# A two-helix minibinder against a bacterial deaminase-reductase domain protein

The starting design is a 66-residue minibinder that lays two helices against a bifunctional deaminase-reductase C-terminal domain-containing protein from Eubacteriales. All structures and binding effects described here are predicted by computation, not measured.

Target sequence: MNKLILYIAMSLDGYIAEKDGGIRFLEETPGPSPDLGYEKFYSSVQAVLLGGKTYRQIKNDLSPGKWPYEGMPCYVCTRQQHPFDPNVQFTSLPPGRQVLDLISKDHSGNIWLMGGGEIIRCFMRENLIDQYYIYVMPTVLGDGIPLFPAGFPKTDLKLESCKNIGEIVELIYQKGANKG

Starting binder sequence: MSEEEREEAEAEFNEAYGEAYTALFRLIRKLKKHNPGVSPEDELEIVRAMQRAFSEAYEALLKALE

Structure prediction before any mutation:
């Protein structure tokens, strides 16, 4: 059974990006760059799932000219037209059960829900996220793009682990049991 | 060629590519499962070959639509 894993960093006050979409607060964190277990996590992933805005940010701004997830199946949920890009598969299916079924048909391993906030909301509406790997940066951003935008039911989780990695807090939650 | 015709051709190409790429990943997983000698480098090389082939096909499609 595939697990959908949200693996993402946020400010202490719950933002994954600045209002303009920038991630300067991630790049400007003081102190040594800690090992967040990214390589181990990434090696467990068989597919990546992201929204159109995140795709454009990676393609055009963060890593122009070199897709950072070469060889990894990447599914971009978007209704906007894009020129052909051999690194990704575009889908106009709504984020949620339908897209997850599409990916799970062909992949048996973990699926990385990369973001952004709107696609995360879609999966929260159906309570489809199996694990939450949240890295809390030592920054209060004040405003930005929320990790969990409003528009989904109250969702109870089960804590799996909590530890600090330098100045960063790693929170790992699992999907909780449904309430009757 | 109209902008609308270009967009439709690109959407159809992207859909066809998605189907082919999915089939390739399915094949690669079967190969790895039954052949422990398949390295991550071998897998990446197979994927790159598919990407190059479809990039060339895309360029040919655009020329045909001129």
């Amino acid at each position: 059974m595939n697990k959908l894993i949200l693996y993402i960093a946020m400010s202490l006050d719950g933002y994954i990006a600045e209002k303009d979409g920038g991630i300067r607060f991630l790049e400007e964190t003081p102190g040594p760059s800690p090992d967040l277990g990214y390589e181990k996590f990434y090696s467990s992933v068989q597919a990546v799932l992201l929204g159109g805005k995140t795709y454009r940010q990676i393609k055009n701004d963060l890593s122009p000219g070199k897709w950072p997830y070469e060889g990894m199946p990447c599914y971009v949920c978007t209704r906007q037209q894009h020129p052909f890009d051999p690194n990704v598969q575009f889908t106009s299916l709504p984020p949620g059960r339908q897209v997850l079924d599409l990916i799970s048909k062909d992949h048996s391993g973990n699926i990385w829900l990369m973001g952004g906030g709107e696609i995360i909301r879609c999966f929260m509406r159906e309570n489809l996220i199996d694990q939450y790997y949240i890295y809390v940066m030592p920054t209060v951003l004040g405003d930005g793009i929320p990790l969990f935008p409003a528009g989904f039911p109250k969702t109870d989780l089960k804590l799996e682990s909590c530890k600090n990695i330098g100045e960063i807090v790693e929170l790992i939650y699992q999907k909780g049991a449904n309430k009757g | 060629m109209s902008e609308e015709e270009r967009e439709e051709a690109e959407a159809e190409f992207n859909e066809a590519y998605g189907e082919a790429y999915t089939a390739l990943f399915r094949l690669i997983r079967k190969l790895k499962k039954h052949n422990p000698g398949v390295s991550p480098e071998d897998e990446l090389e197979i994927v790159r070959a598919m990407q190059r082939a479809f990039s060339e096909a895309y360029e040919a499609l655009l020329k045909a639509l001129e």

Binder helix 1 runs from the target's loop at His82 and Phe84, across strand residues Gln89 and Phe90, to Asp106 and His107. Helix 2 meets the target's Glu70, Pro86 and Phe84. Mutations are always in the binder, and each trial is compared with the parent sequence, the best design up to that point.

## The Pro73 patch and the Gln89 strand

Trial 1 makes Asn14Gln + Phe25Trp + Gln51Lys. Asn14 hydrogen-bonds to the target's His82 backbone and touches Phe90, Phe25 rests on target Pro73 and His107, and Gln51 contacts target Pro86. Predicted affinity increases, and this becomes the parent sequence. Gln14 keeps its bond and leans on target Phe84, Trp25 extends over target Gly71 and Met72, and Lys51 bonds to target Asn87 and the Glu70 backbone. Broader ring coverage and new polar contacts plausibly contribute, but their shares are unresolved.

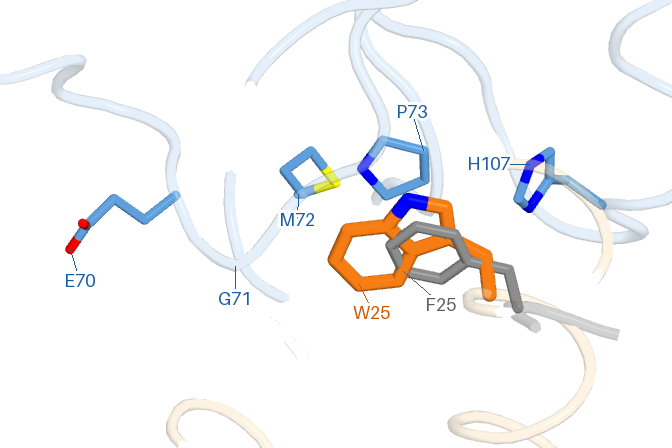
Phe25Trp beside target Glu70, Gly71, Met72, Pro73 and His107, with the old side chain gray, the new one orange and target residues blue. In every panel, a dashed line is a polar contact in that particular model; only those that persist from model to model count as bonds in the text.

Trial 2 is Thr22Asn + Met50Phe. Thr22 lies against target Asp106, while Met50 has no lasting target contact. The pair is expected to help and is carried forward. Asn22 hydrogen-bonds to target Tyr75, Gln89, Asp106 and His107, a polar cluster suited to an amide that both donates and accepts. This is the likelier explanation, though Phe50, still off the interface, could act indirectly.

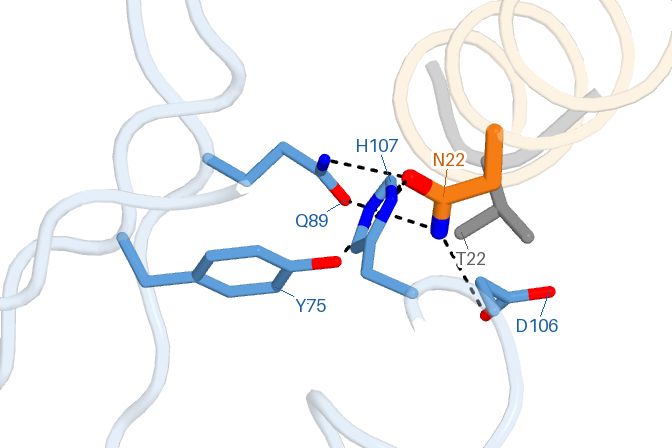
Thr22Asn among target Tyr75, Gln89, Asp106 and His107.

## Around Asp106 and the Phe84 loop

In trial 3, Arg29Asn + Leu44Asn replaces an arginine that touches target Gln46 and bonds to His107 and the Asp106 backbone, and a leucine resting on target Glu70. The variant is expected to be a weaker binder. Both asparagines only graze the target, probably for lack of reach.

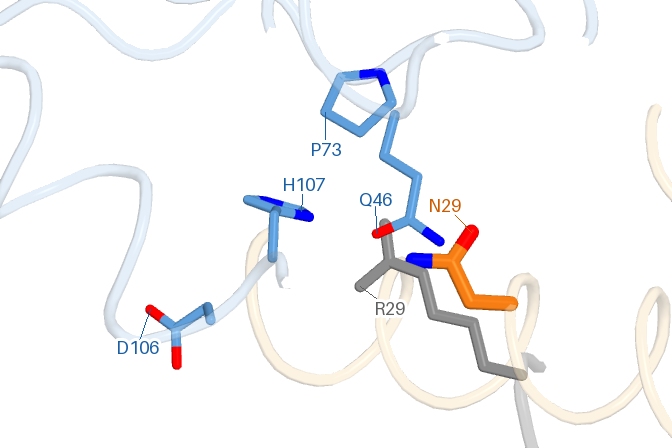
Arg29Asn near target Gln46, Pro73, Asp106 and His107.

Trial 4 combines Arg26Asn + Leu44His + Phe54Tyr. Arg26 forms a salt bridge with target Asp106, Leu44 meets target Glu70, and Phe54 brushes target Phe84. Predicted affinity decreases sharply. The salt bridge disappears, His44 has no stable contact, and binder Arg29 loses its bond to target His107. The lost charge pair is one plausible cause; Tyr54 remains marginal to the interface.

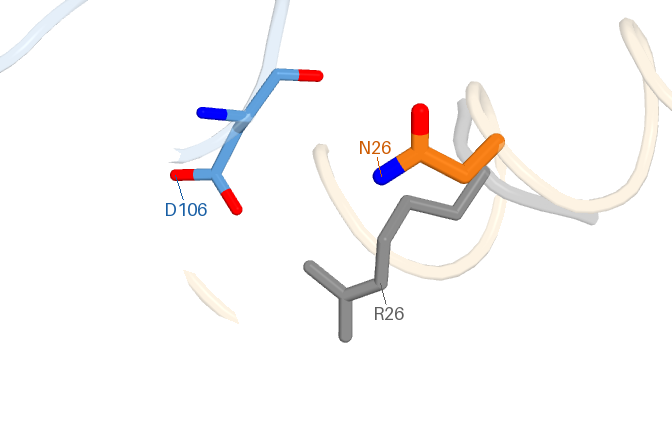
Arg26Asn opposite target Asp106.

Trial 5 introduces Gln14His + Arg48Gln + Tyr58Leu. Gln14 bonds to the target's His82 backbone, Arg48 pairs with target Glu70, and Tyr58, like Gln14, touches target Phe84. Predicted affinity is essentially unchanged, so the parent sequence stays. His14 bonds to the backbone of target Asp85 and Val88, Gln48 holds Glu70 by a neutral hydrogen bond, and Leu58 still meets Phe84. Each may be tolerated, or gains may offset losses.

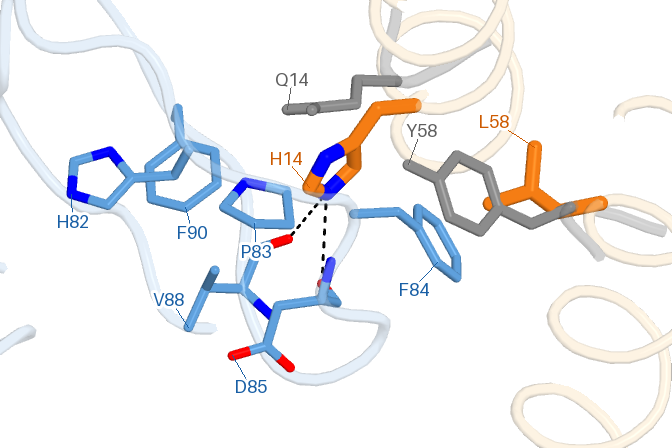
Gln14His and Tyr58Leu around target His82, Phe84, Asp85, Val88 and Phe90.

Trial 6 tests Tyr17Arg + Arg26His + Phe54Tyr. Tyr17 covers target Phe84 and Pro86 and bonds to the latter's backbone, Arg26 pairs with target Asp106, and Phe54 skims target Phe84. The combination is expected to hurt greatly. No reliable binding arrangement emerges, perhaps because aromatic packing and a charge pair are removed together.

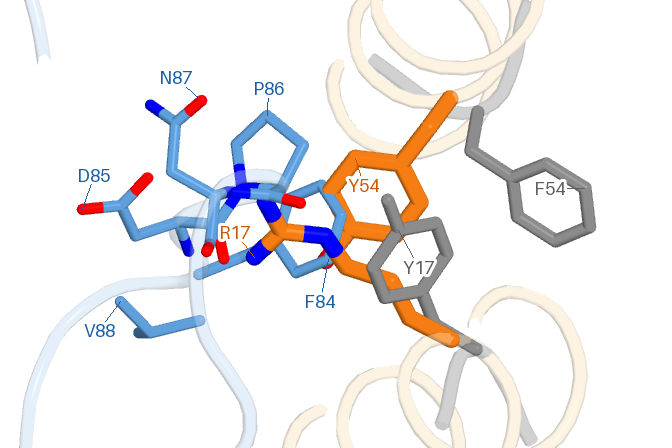
Tyr17Arg and Phe54Tyr overlaid on the earlier design's pose, near target Phe84, Pro86 and Asn87.

In trial 7, Arg26Met + Arg29Lys + Phe54Tyr alters both arginines that hold target Asp106, along with the ring near target Phe84. A much weaker binder is expected. Met26 touches Asp106 without pairing with its charge, and Lys29 loses the arginine's hydrogen bonds. Every Phe54Tyr variant so far also lacks Arg26, so those effects cannot be separated.

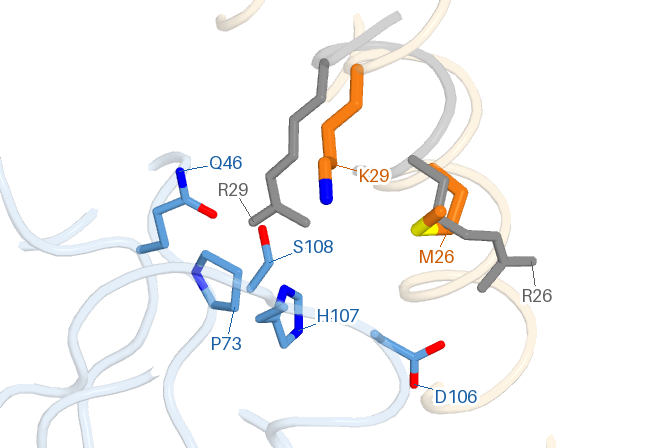
Arg26Met and Arg29Lys near target Gln46, Asp106, His107 and Ser108.

## The Gly71–Pro73 loop and Asn87

Trial 8 makes Glu5Arg + Gln14Asn + Trp25Phe. Glu5 has no persistent target contact, Gln14 engages target His82 and Phe84, and Trp25 spans target Gly71, Pro73 and His107. Predicted affinity decreases. Asn14 keeps the backbone bond but trades Phe84 for Phe90, and Phe25 no longer reaches His107, suggesting that the smaller side chains cover this surface less well.

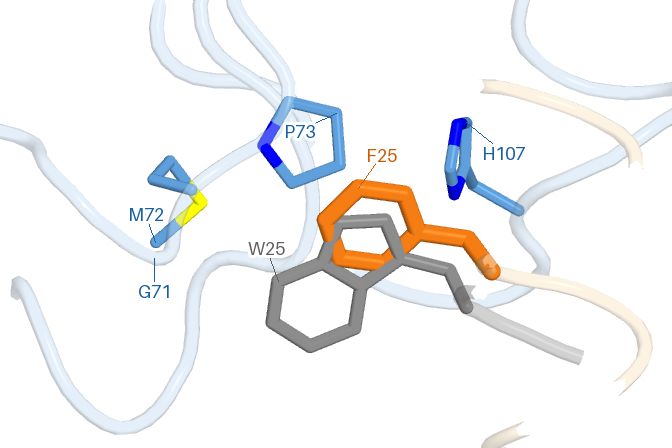
Trp25Phe against target Gly71, Met72, Pro73 and His107.

Trial 9, Trp25Phe + Lys51Gln + Glu56Asp, changes the same tryptophan, the lysine bonded to target Asn87 and the Glu70 backbone, and a glutamate away from the interface. These mutations are expected to hurt. Phe25 again misses target His107, and Gln51 exchanges the lysine's bonds for one to the target's Pro86 backbone, apparently a poorer arrangement overall.

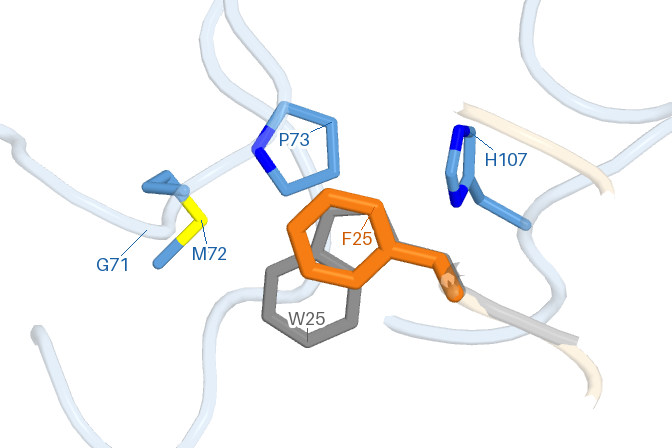
Trp25Phe beside target Gly71, Met72, Pro73 and His107.

Trial 10 pairs Lys51Arg + Phe54Leu. Lys51 links target Glu70, Pro86 and Asn87, while Phe54 lightly touches target Phe84. The result is expected to be a weaker binder. Arg51 gains a salt bridge to Glu70 but loses the backbone bond, and Leu54 has no sustained target contact. A new salt bridge is thus no guarantee of improvement, although either mutation could be responsible.

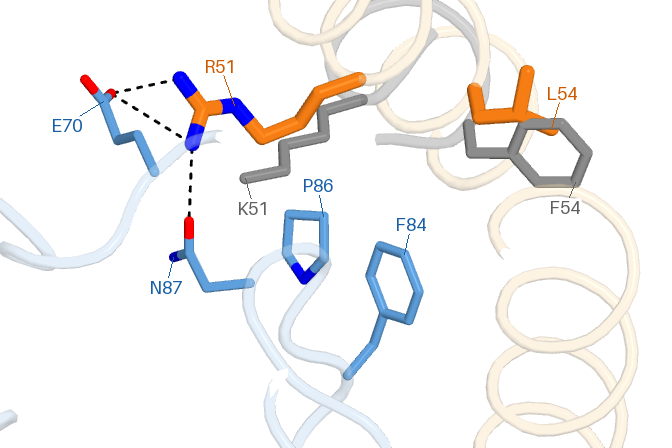
Lys51Arg and Phe54Leu with target Glu70, Phe84, Pro86 and Asn87.

## His82 and Phe84

Trial 11 is Phe13Arg + Gln14Leu. Both original residues lie on target Phe84, and Gln14 also bonds to the target's His82 backbone. Predicted affinity falls steeply, and the binder cannot be placed with confidence. Arginine brings charge to a hydrophobic contact and leucine's side chain cannot hydrogen-bond, either of which might loosen this end.

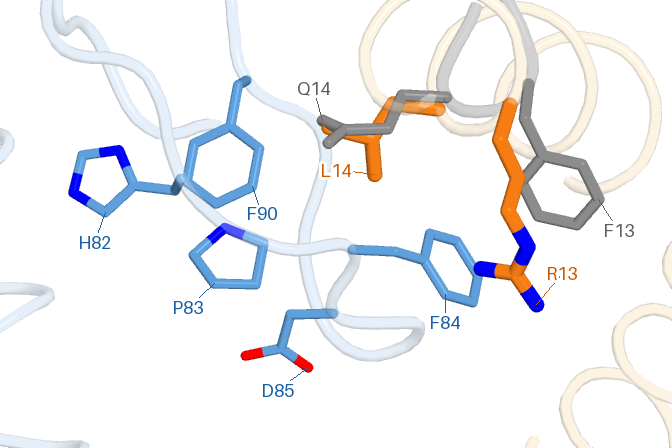
Phe13Arg and Gln14Leu overlaid on the earlier design's pose, by target His82, Phe84 and Phe90.

In trial 12, Gln14Arg + Tyr58Gln changes the glutamine bonded to target His82 and the tyrosine resting on target Phe84. The pair is expected to hurt. Both replacements retain those contacts, so the cause is unclear, though glutamine offers Phe84 less nonpolar surface than tyrosine or leucine.

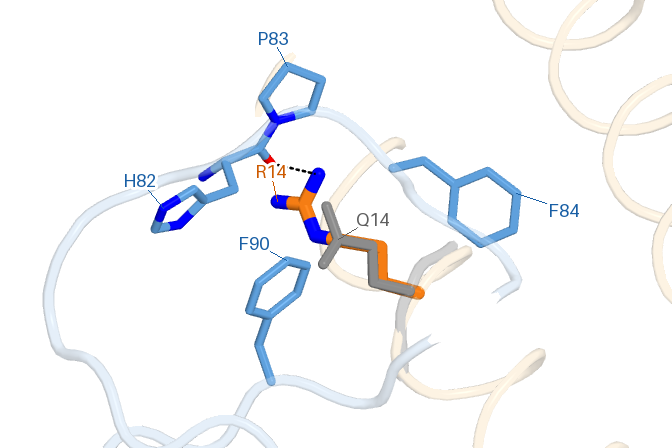
Gln14Arg beside target His82, Pro83, Phe84 and Phe90.

## Glu70 and the middle of helix 1

Trial 13, Arg48Tyr + Lys51Arg, replaces the residues holding target Glu70 by its carboxylate and backbone, respectively. Predicted affinity decreases greatly. Arg51 reproduces the lysine's contacts, and Tyr48 reduces the salt bridge to a hydrogen bond. Since Gln48 does likewise in trial 5 with no net cost, lost charge alone is an unconvincing explanation; bulk at either position may matter.

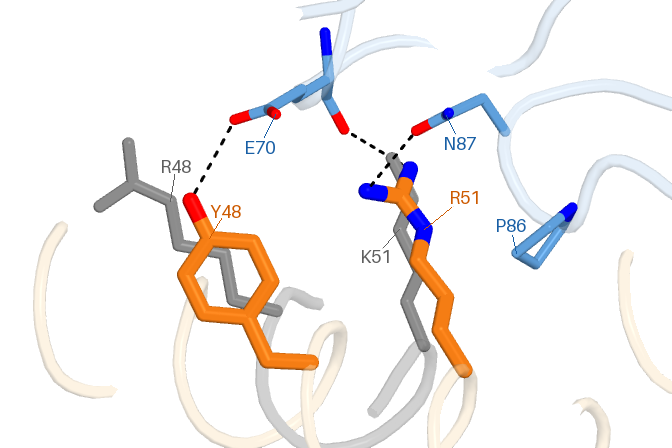
Arg48Tyr and Lys51Arg facing target Glu70, Pro86 and Asn87.

Trial 14 combines Tyr21Phe + Arg26Pro + Arg48Leu. Tyr21 rests on target Pro73, and the arginines pair with target Asp106 and Glu70. A far weaker binder is expected, with no dependable model of the complex. Both salt-bridging side chains are gone and proline may distort helix 1, so little can be concluded about the tyrosine hydroxyl.

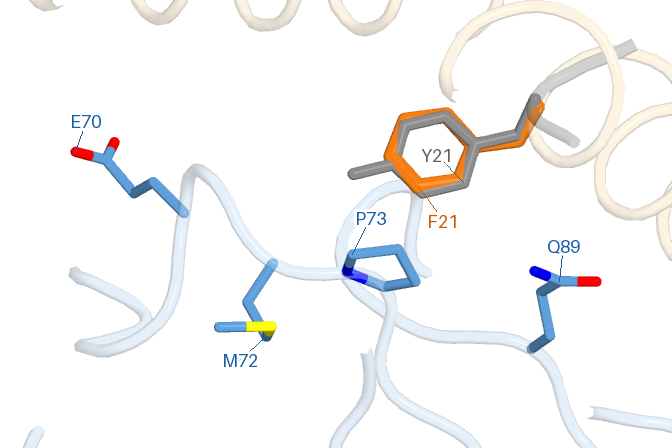
Tyr21Phe overlaid on the earlier design's pose, near target Glu70, Met72, Pro73 and Gln89.

Trial 15 makes Gly18Gln + Asn22Tyr + Arg48Lys. Gly18 sits close to target Gln89, Asn22 bonds into the cluster around target Tyr75, and Arg48 pairs with target Glu70. The set is expected to hurt severely, and the binder's placement becomes uncertain. Larger side chains at 18 and 22 may crowd the helix away from the target.

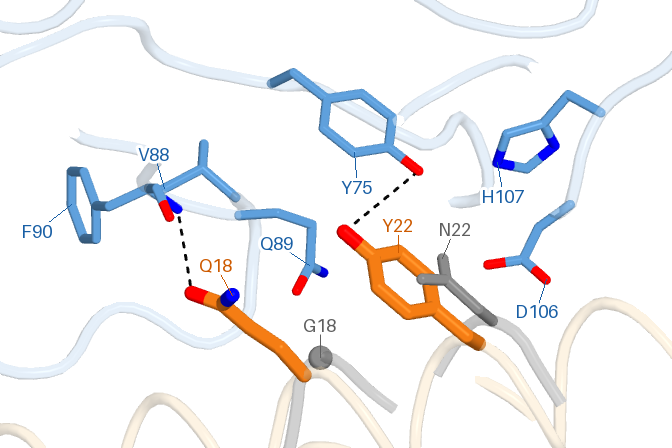
Gly18Gln and Asn22Tyr beside target Tyr75, Gln89, Phe90, Asp106 and His107.

## Helix 1 and its surroundings

Trial 16, Ala9Ile + Leu24Phe, changes two residues without regular target contact. Predicted affinity increases, making this the parent sequence. Neither new side chain engages the target, although binder Arg26 now also lies against target Asp106. The contacts do not explain the gain well; better packing within the binder is one possibility.

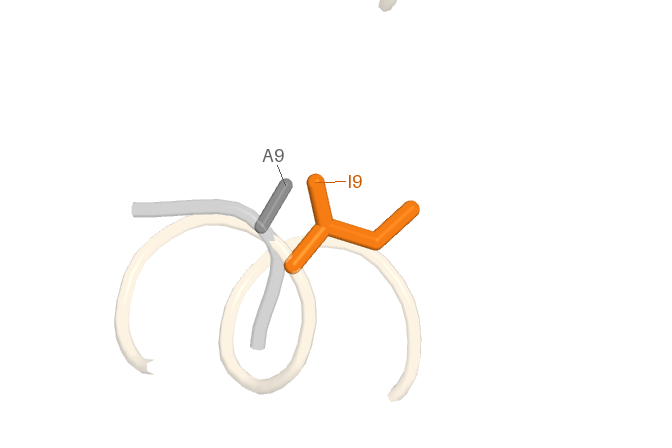
Ala9Ile, with no target residue close enough to be drawn.

Trial 17 introduces Tyr21His + Asn22Ser + Tyr58Phe. In this parent sequence, Tyr21 fits among target Pro73, Asn87, Val88 and Gln89 and bonds to the Cys74 and Asn87 backbones. Asn22 bonds to target Tyr75, Gln89 and Asp106, and Tyr58 touches target Phe84. The variant is expected to be a weaker binder. His21 bonds to Gln89 instead of the backbone, Ser22 loses Tyr75, and Phe58 keeps its contact, which points tentatively to the shorter residues at 21 and 22.

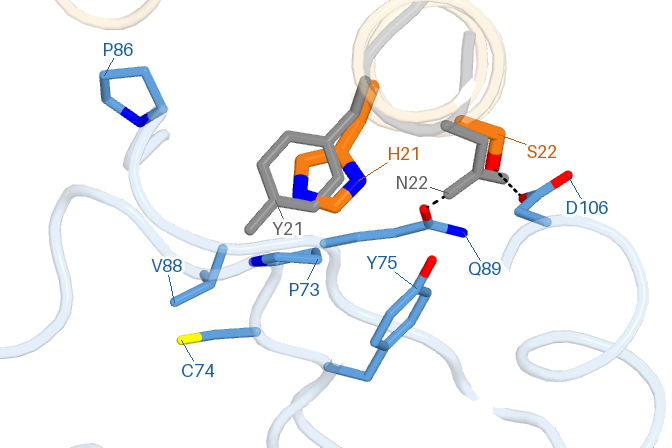
Tyr21His and Asn22Ser among target Pro73, Cys74, Tyr75, Val88, Gln89 and Asp106.

Trial 18 is Trp25Phe + Lys51Gln. Trp25 covers target Gly71, Met72, Pro73 and His107, while Lys51 bonds to target Asn87 and the Glu70 backbone. Predicted affinity decreases. Phe25 loses Met72 and His107, and Gln51 contacts only target Pro86. With no third mutation present, this supports Trp25 and Lys51 as a pair without separating them.

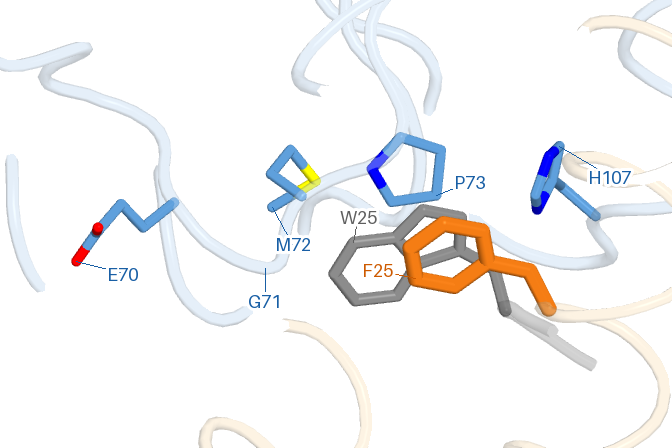
Trp25Phe near target Glu70, Gly71, Met72, Pro73 and His107.

## The interface as a whole

The best design comes from trial 16 and carries Ala9Ile + Asn14Gln + Thr22Asn + Leu24Phe + Phe25Trp + Met50Phe + Gln51Lys. Its interface is confidently modelled, and it is expected to be a much stronger binder than the starting design.

Final binder sequence: MSEEEREEIEAEFQEAYGEAYNAFWRLIRKLKKHNPGVSPEDELEIVRAFKRAFSEAYEALLKALE

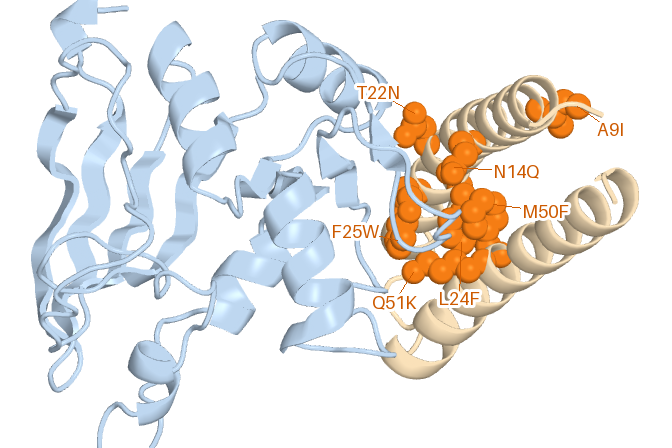
The final complex, with the target pale blue, the binder pale orange and side chains that differ from the start as orange spheres.

The predictions favor nonpolar cover for the target's Phe84 and Pro86 from binder Phe13, Tyr17 and Tyr58, with a hydrogen-bonding residue such as Gln14 alongside. In the middle of helix 1, they favor tiny Gly18, Tyr21 reaching the target backbone, Asn22 in the polar cluster, and broad Trp25 across target Pro73 and His107. Binder Arg26 and Arg29 suit target Asp106, while Leu44, Arg48 and Lys51 suit target Glu70, with the lysine also reaching Asn87. Binder Ile9, Phe24 and Phe50 may contribute indirectly.

Because the mutations come in groups, individual preferences remain inferences. The predictions argue against replacing the arginines near target Asp106, putting charge at binder positions 13 or 17, crowding 18 and 22, shrinking 21 or 25, placing proline in helix 1, or exchanging Lys51 for glutamine or arginine.